Biochemist: The target is a ferroxidase from Alphaproteobacteria, or possibly one domain of it: MSLDESQFHEIADTFLDELFDHLDEQIGDRADVDMEDGILNVELDAGGTYIINKHAPNKQIWLASPKSGASHYEYKDERWIGTRDGADLQNRLAEELNVTLS

The starting nanobody, numbered sequentially along its chain, is: QVQLQESGGGSVQAGGSLKLSCAASGRISRILDMGWFRQAPGQDREFVATIMLGDFTLYADSVKGRFTISRDNAKNTGYLQMNSLKPEDTAVYYCAAYILLEGDDEEYYDYWGQGTQVTVSS

Here is the predicted structure of the unmutated complex.
């Protein structure tokens, strides 16, 4: 069952806002965590930048990771699931950034 | 069906340059992103560079400043210009792309090339 555009934005924006809060709280002392124009940027003090944003035409969240490259996530069963490998976006970020999410 | 074909690999001395190409063929409606990954013997495959919609680019720290990714949308072809090559850049380089096929409204697929060898001798 596909989302309509309005539903996608509501769900994705809520997810990104919560992700921003969790990352800023947990790694704000070792990264510059910023949200501007719906784009979440995480600039690690140790080097490397993450970009997480929406892509409305595909109804996806896109990740650009300095560790894993570009990946694309669709909303499925209340989770953001990678189109390439079925990976959960939160689990990937938690592992790569060494944080606890949700 | 879509195929990604890499070319431009080969052997070069340290400090040299190579330009890799990745040509996508088939019934393609849109290429959303194209990227390069590499794998040296005994190592995990690692991210090198990606170019996305709006020509946004990202590079792995190890290649930043030396490699430049680009694409030609009219030719469905991506490029990786590799300058100031080091022996550590020796690897098989794989192209990957996220593609929407003609006639498919919502089916997006990841495609991989078969790889091209880059060898940098000291």
């Amino acid at each position: 069952m596909s989302l309509d555009e309005s539903q996608f934005h509501e769900i994705a924006d809520t997810f990104l806002d919560e992700l921003f809060d969790h990352l800023d709280e947990q790694i704000g002392d070792r990264a510059d965590v910023d949200m501007e124009d719906g784009i979440l940027n995480v600039e690690l003090d140790a080097g490397g930048t993450y970009i997480i944003n929406k892509h409305a035409p595909n109804k996806q969240i896109w990740l650009a990771s300095p560790k894993s490259g570009a990946s694309h996530y669709e909303y499925k069963d209340e989770r953001w699931i990678g189109t390439r490998d079925g990976a959960d976006l939160q689990n990937r970020l938690a592992e790569e950034l060494n944080v606890t999410l949700s | 069906q879509v195929q990604l074909q890499e070319s431009g690999g080969g052997s070069v001395q340290a400090g040299g340059s190579l330009k890799l190409s990745c040509a996508a063929s088939g019934r393609i409606s849109r290429i959303l992103d194209m990227g390069w990954f590499r794998q040296a013997p005994g190592q995990d495959r690692e991210f090198v560079a990606t170019i996305m919609l709006g020509d946004f680019t990202l590079y792995a720290d190890s290649v930043k400043g030396r490699f430049t990714i680009s694409r030609d949308n009219a030719k469905n072809t991506g490029y990786l210009q590799m300058n100031s090559l080091k022996p550590e850049d020796t690897a098989v380089y794989y192209c990957a792309a996220y593609i929407l096929l003609e006639g498919d409204d919502e089916e997006y697929y990841d495609y991989w090339g078969q790889g091209t060898q880059v060898t940098v001798s000291s």

Structural biologist: Every structure and change in binding we discuss is a computational prediction, not an experimental observation.

Biochemist: What does D110I do, in the binder's CDR3?

Structural biologist: Asp110 lies against the target's Arg84 and forms a salt bridge with it. The mutant ranks worse than the starting design, which remains our template, and has no reliable binding geometry. Isoleucine cannot pair with a positive charge, which is the likely cost.

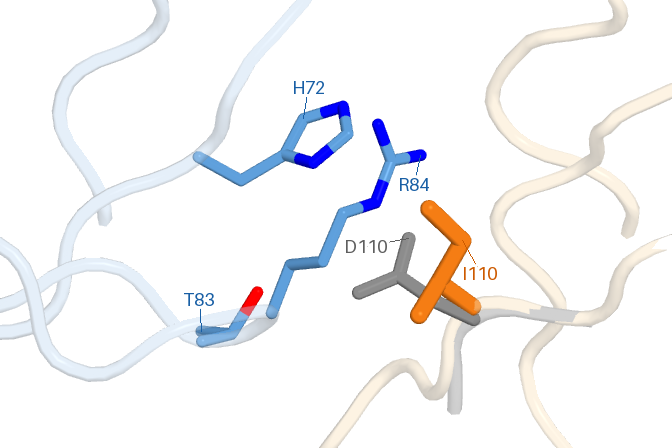
D110I overlaid on the earlier pose near target His72, Thr83 and Arg84, with the old side chain gray, the new one orange and target residues blue. Only one of the repeated predictions is pictured each time, with dashes for its possible hydrogen bonds; a bond that most other predictions lack is treated as absent in the text.

Biochemist: And D110Q, which puts a polar amide there?

Structural biologist: Replacing the same partner of target Arg84 this way is also expected to hurt, and the binder's placement is again uncertain. Glutamine can hydrogen-bond but is neutral and longer, so polarity alone seems insufficient.

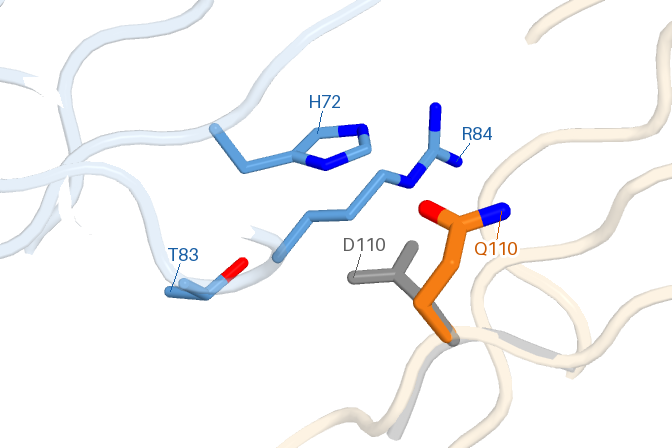
D110Q overlaid on the earlier pose beside target His72, Thr83 and Arg84.

Biochemist: What about D33G, in CDR1?

Structural biologist: The binder's Asp33 hydrogen-bonds to His72, on a strand of the target. The mutant ranks far worse, with no dependable pose. Glycine removes the bonding group and may also loosen the loop.

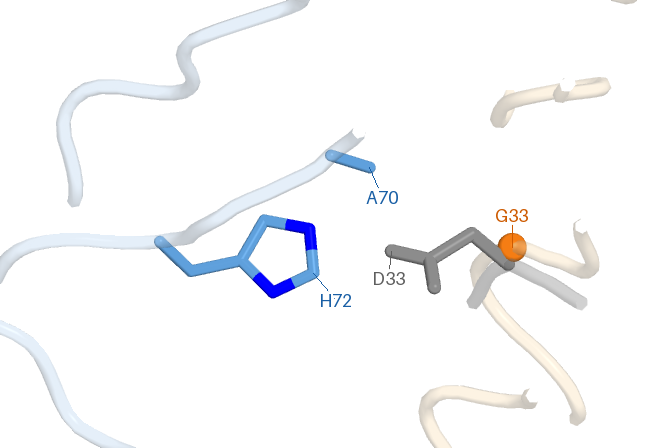
D33G with target Ala70 and His72.

Biochemist: How does D33T compare with the template?

Structural biologist: It swaps the carboxylate that bonds to target His72 for a hydroxyl, and is predicted to diminish binding. No trustworthy complex emerges, but I infer that a short, neutral hydroxyl is a poor stand-in. Asp33 stays.

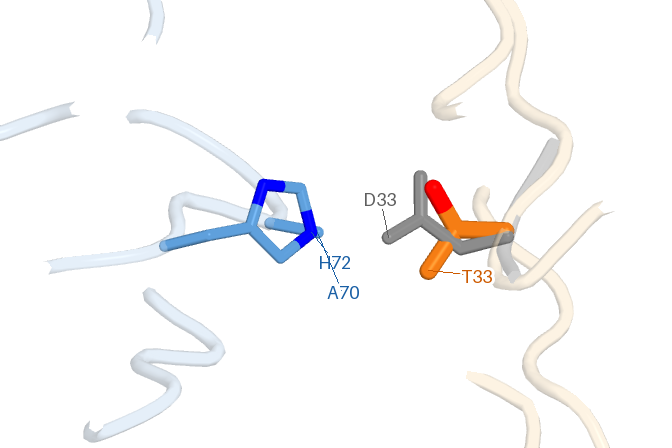
D33T overlaid on the earlier pose near target Ala70 and His72.

Biochemist: In CDR2, what happens with L53M?

Structural biologist: Leu53 rests against the target's Trp62. The mutant ranks about the same, so the template is unchanged. Met53 makes no lasting contact, while the binder's Tyr98 now touches Trp62. Hydrogen bonds from binder Tyr98 to target Thr83 and from binder Tyr108 to target Asn58 disappear. The leucine contact looks dispensable, perhaps because another residue can cover the tryptophan.

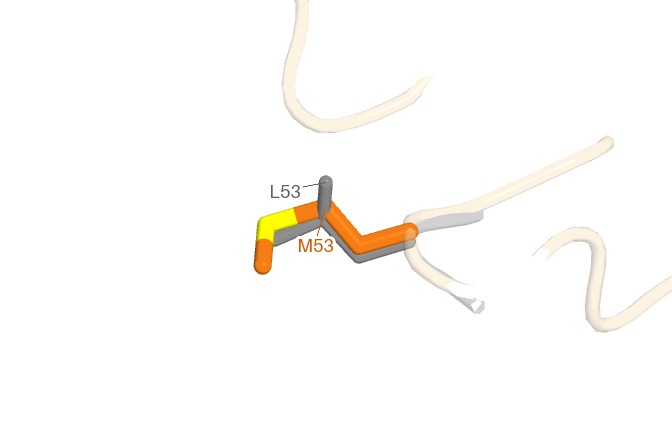
L53M, with the old binder overlaid on the new pose and no target residue near enough to draw.

Biochemist: What does D33Q give?

Structural biologist: Here an amide replaces the acid that bonds to target His72. It ranks worse, and how it would dock is unclear. Glutamine still offers an acceptor, so the missing charge or the extra length may be the trouble.

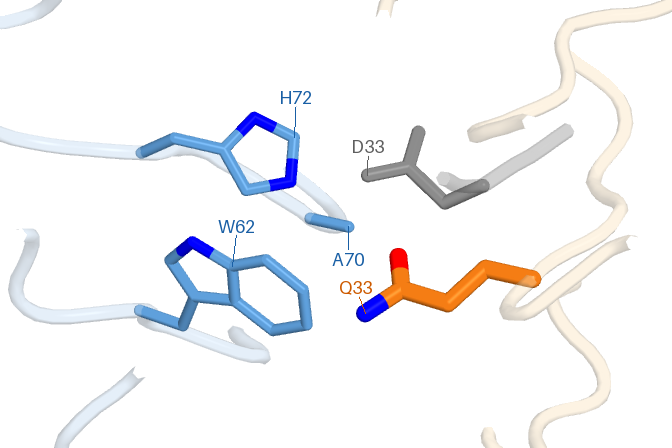
D33Q with target Trp62, Ala70 and His72.

Biochemist: And Y98F, in CDR3?

Structural biologist: Tyr98 hydrogen-bonds to the target's Gln60 and Thr83 and leans on His72 and Thr83. Removing its hydroxyl is predicted to boost binding, and this mutant becomes the template. Phe98 sits against target Trp62 and His72, and the binder's Asp33 gains a salt bridge to target Arg84. Binder Phe47 exchanges target Pro66 for Lys67, Leu58 reaches target Gly69, and Leu53 leaves Trp62. A small resettling of the interface may outweigh the lost hydrogen bonds in this sequence.

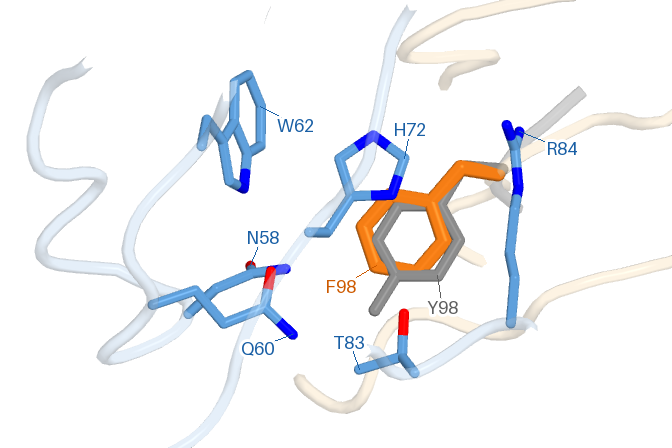
Y98F among target Asn58, Gln60, Trp62, His72, Thr83 and Arg84.

Biochemist: From that template, what about F98T?

Structural biologist: This takes away the ring that meets target Trp62 and His72. The substitution is expected to hurt, and the model cannot settle on a pose. Threonine is probably too small to span those aromatic side chains, so Phe98 is kept.

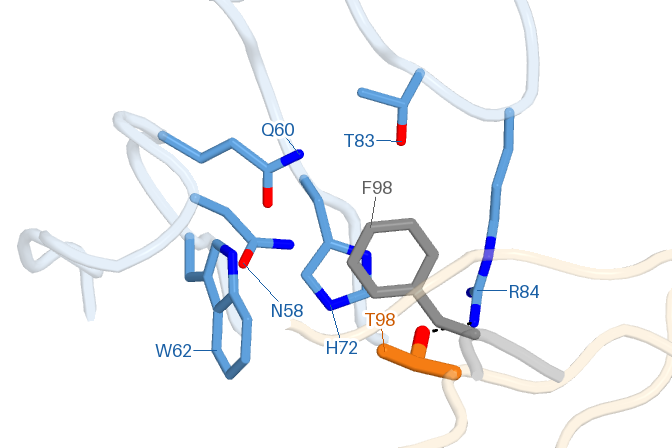
F98T with target Trp62, His72 and neighboring residues.

Biochemist: How does D33A fare?

Structural biologist: In this template, Asp33 touches target Ala70, hydrogen-bonds to His72 and pairs with Arg84. Alanine ranks far worse and leaves the binding mode unresolved. A methyl group can make neither polar interaction. Since alanine is much less flexible than glycine, the earlier glycine result probably reflects more than a loosened loop.

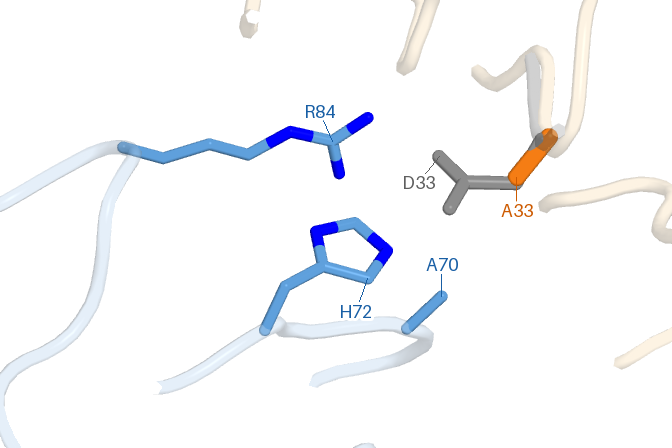
D33A overlaid on the earlier pose near target Ala70, His72 and Arg84.

Biochemist: What about D110E, which keeps the charge?

Structural biologist: Asp110 now hydrogen-bonds to target Thr83 as well as lying against Arg84 in a salt bridge. Glutamate is predicted to diminish binding sharply, with no credible docked structure. One extra methylene presumably puts the carboxylate out of register. Taken with isoleucine and glutamine, this suggests the position needs a short acid specifically.

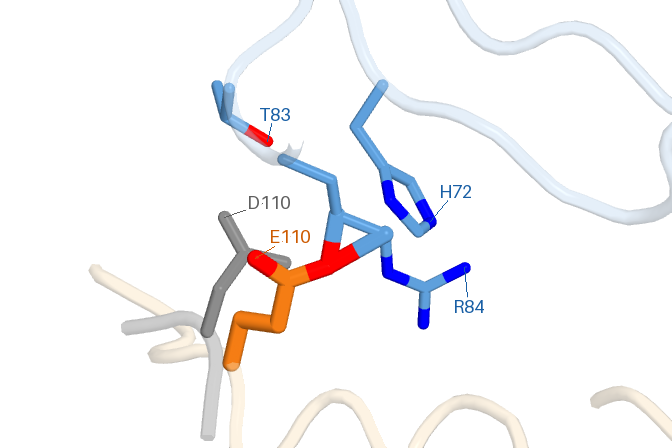
D110E beside target His72, Thr83 and Arg84.

Biochemist: What does L32M do, in CDR1?

Structural biologist: Leu32 is in contact with the target's Trp62. The mutant ranks better and becomes the template, now carrying Met32 and Phe98. Methionine touches the same tryptophan, so the contacts alone don't explain the gain. Its flexible, sulfur-containing chain may fit the indole ring more closely.

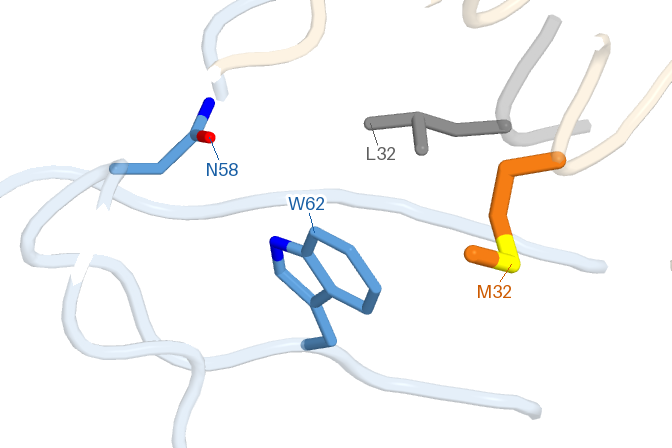
L32M with target Asn58 and Trp62.

Biochemist: With Met32 present, what does F98Y do?

Structural biologist: Phe98 lies against target Trp62 and His72. Restoring the hydroxyl ranks far worse, so the template stands. Tyr98 keeps those ring contacts and hydrogen-bonds to target Gln60, but binder Asp33 loses its salt bridge to target Arg84. Binder Tyr108 also loses its contact with target Trp62 and its backbone hydrogen bond to Asn58. In this background, accommodating the hydroxyl seems to cost more than it returns.

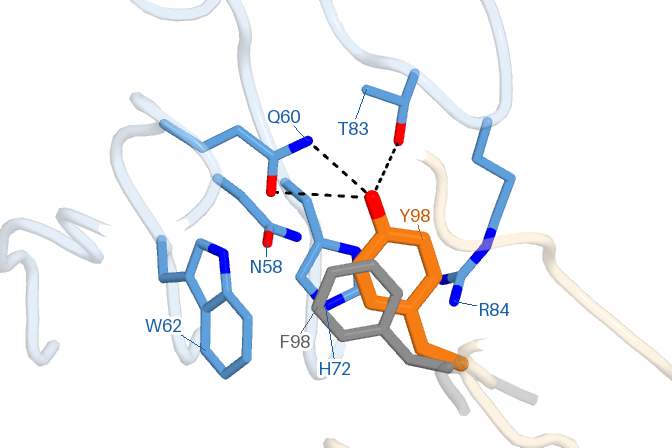
F98Y in the Met32 background, with target Gln60, Trp62, His72 and Arg84.

Biochemist: Further along CDR3, how about Y108D?

Structural biologist: Tyr108 nestles against the target's His55 and Trp62, and its backbone hydrogen-bonds to Asn58. The substitution is expected to hurt a great deal. Asp108 touches and hydrogen-bonds to Asn58 but no longer reaches His55 or Trp62. A small polar group apparently cannot make up for the broad aromatic surface.

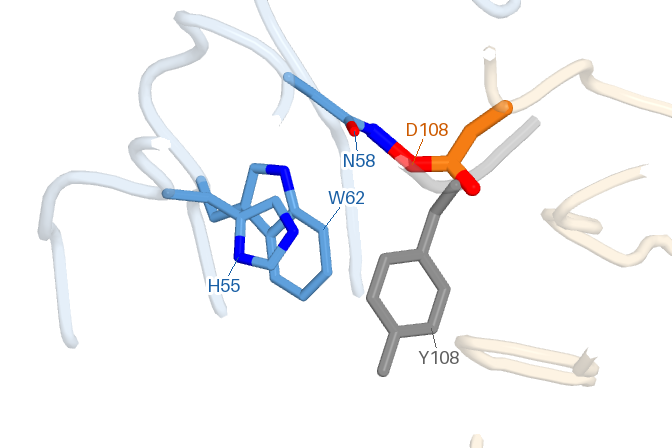
Y108D with target His55, Asn58 and Trp62.

Biochemist: And Y109E, next door?

Structural biologist: Tyr109 has no persistent contact with the target. Glutamate is predicted to boost binding, and it joins Met32 and Phe98 in the template. Glu109 has no stable target partner either, but the binder's Asp110 gains a hydrogen bond to target His72. The effect is probably indirect, through the shape of CDR3 or its electrostatics.

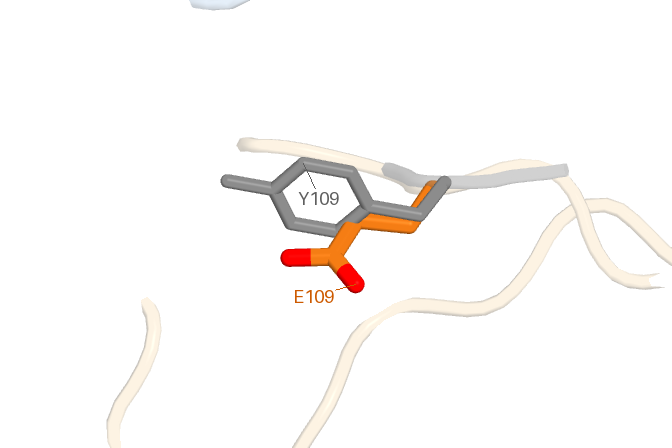
Y109E, with no target residue near enough to draw.

Biochemist: What happens with D33Y?

Structural biologist: Asp33 still touches target Ala70, bonds to His72 and pairs with Arg84. Tyrosine ranks far worse, and no convincing pose is found. It lacks the charge and may crowd the site. Small, polar and bulky replacements have all lost ground here, and their common feature is the missing carboxylate.

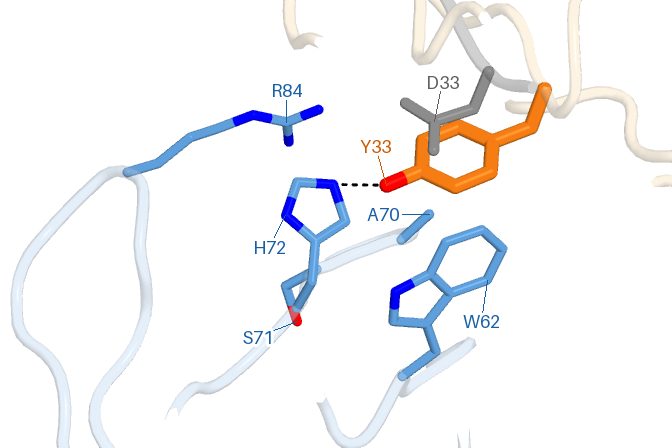
D33Y with target Trp62, Ala70, Ser71, His72 and Arg84.

Biochemist: What about F98H?

Structural biologist: The phenyl ring against target Trp62 and His72 becomes an imidazole. This is expected to hurt, so Phe98 remains. His98 keeps both contacts and hydrogen-bonds to target Gln60. Binder Met52, Ala96 and Tyr108 gain contacts with target Ala70, Arg84 and Asn58, respectively. However, binder Glu106 loses its backbone bond to target His55 and its contact with Pro57, and Tyr108 loses its backbone bond to Asn58. The smaller, more polar ring may fill the space less well.

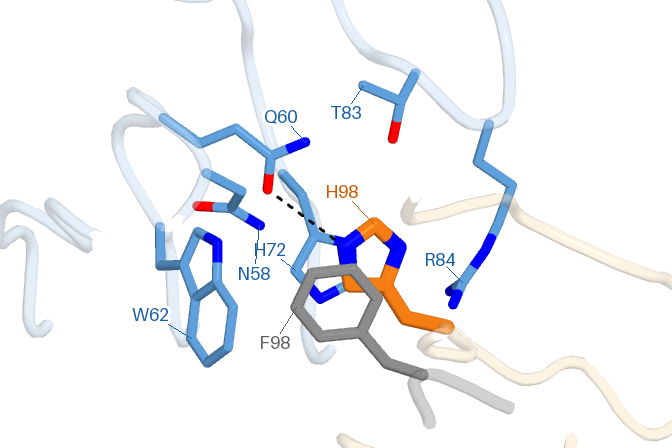
F98H with target Gln60, Trp62, His72 and neighboring residues.

Biochemist: How does A96D do, at the base of CDR3?

Structural biologist: Ala96 only grazes the target's Arg84. The mutant ranks far worse. Asp96 does form a salt bridge with that arginine, but binder Leu58 leaves target Gly69, and the backbone bonds from binder Glu106 and Tyr108 to target His55 and Asn58 are lost. Arg84 already pairs with the binder's Asp33 and Asp110, so another acid may crowd like charges and shift the loop.

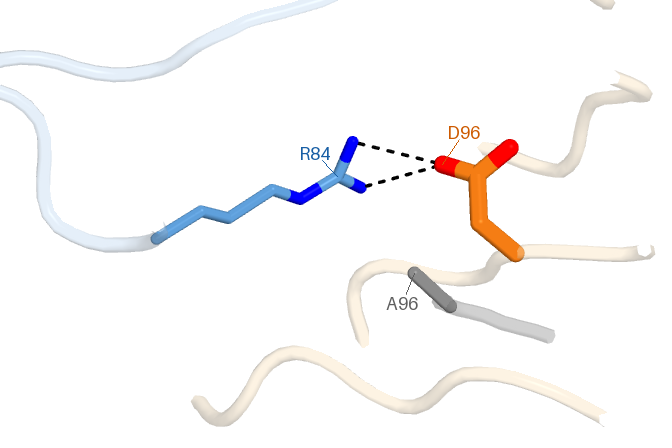
A96D beside target Arg84.

Biochemist: And F98Y on the present template, with Glu109?

Structural biologist: Phe98 again starts against target Trp62 and His72. This time tyrosine is predicted to boost binding greatly, and the mutant becomes the template. Tyr98 retains both contacts and hydrogen-bonds to target Gln60. Binder Met52, Phe56 and Tyr108 gain contacts with target Ala70, Ile51 and Asn58, respectively, while the Glu106 contacts and the Tyr108 backbone bond go, as with histidine.

The only sequence difference from the earlier F98Y mutant is Glu109, and here binder Asp33 keeps its salt bridge to target Arg84. Glu109 may let the loop accommodate the hydroxyl without that sacrifice. His98 also reaches Gln60, so that bond alone cannot account for the gain, and ring size probably matters too.

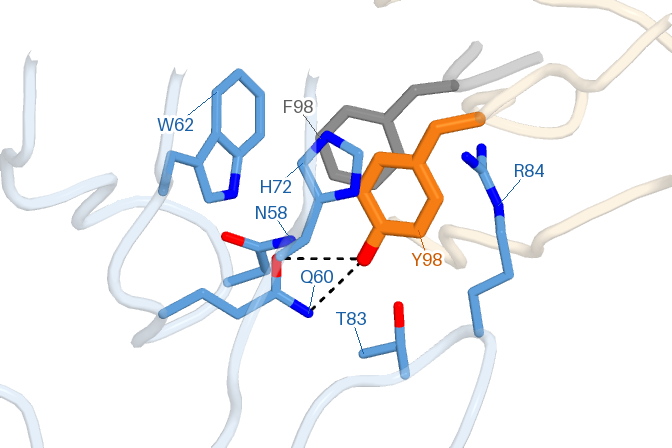
F98Y in the Met32 and Glu109 background, with target Gln60, Trp62, His72 and Arg84.

Biochemist: What does F56V do, in CDR2?

Structural biologist: Phe56 touches the target's Ile51. With valine the ranking is essentially unchanged, and the template keeps Phe56. Val56 makes no consistent contact, which suggests that touching Ile51 contributes little and is not the source of the preceding gain.

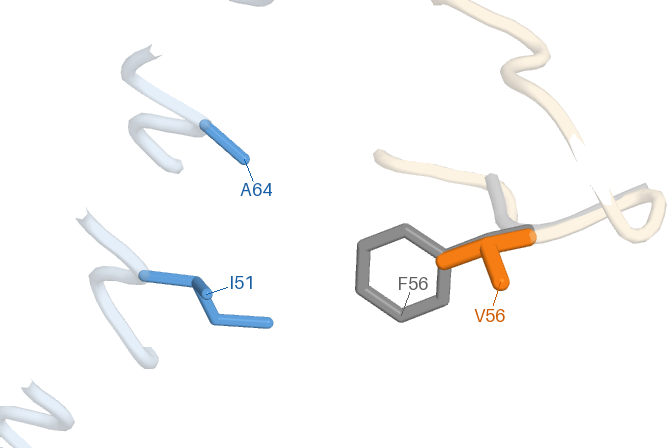
F56V with target Ile51 and Ala64.

Biochemist: Which design is best overall?

Structural biologist: It carries L32M and Y109E, with position 98 back at its original tyrosine. It ranks far better than the start, and its interface is predicted with confidence. Its sequence is: QVQLQESGGGSVQAGGSLKLSCAASGRISRIMDMGWFRQAPGQDREFVATIMLGDFTLYADSVKGRFTISRDNAKNTGYLQMNSLKPEDTAVYYCAAYILLEGDDEEYEDYWGQGTQVTVSS

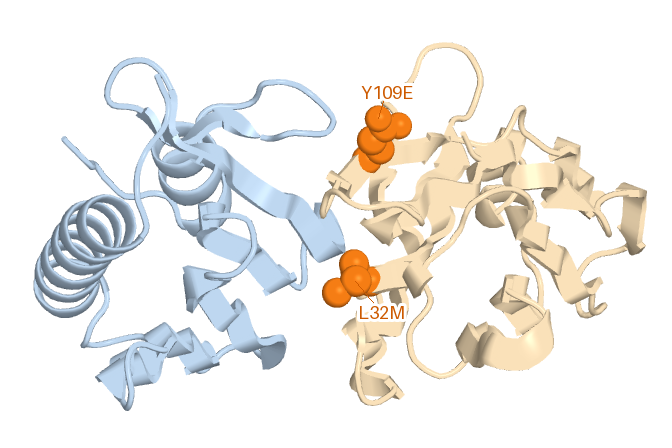
The final complex, with the target pale blue, the binder pale orange and side chains that differ from the start as orange spheres.

Biochemist: So what does this target want from a binder?

Structural biologist: The predictions favor aspartates at binder positions 33 and 110, both paired with target Arg84. Asp33 also hydrogen-bonds to target His72, and Asp110 to target Thr83 and the Arg84 backbone. Every replacement tried at either position ranks worse, even glutamate at 110.

They also favor good coverage of target Trp62, with methionine at binder position 32 and a six-membered aromatic ring at 98. Tyrosine is preferred there when Glu109 is present, and phenylalanine when it is not, so even a residue with no direct contact can change the best choice. Binder position 108 favors its aromatic ring, against target His55 and Asn58. Binder Phe47, Met52 and Leu58 cover the target's stretch from Ala64 to Ala70, and Trp112 lies on Arg84, though none of these is tested by substitution. Positions 53 and 56 tolerate the hydrophobic swaps tried.

The changes to avoid are altering either aspartate, putting a smaller polar residue at 98 or 108, and adding an acid at 96, where a new salt bridge comes with a large predicted loss in binding.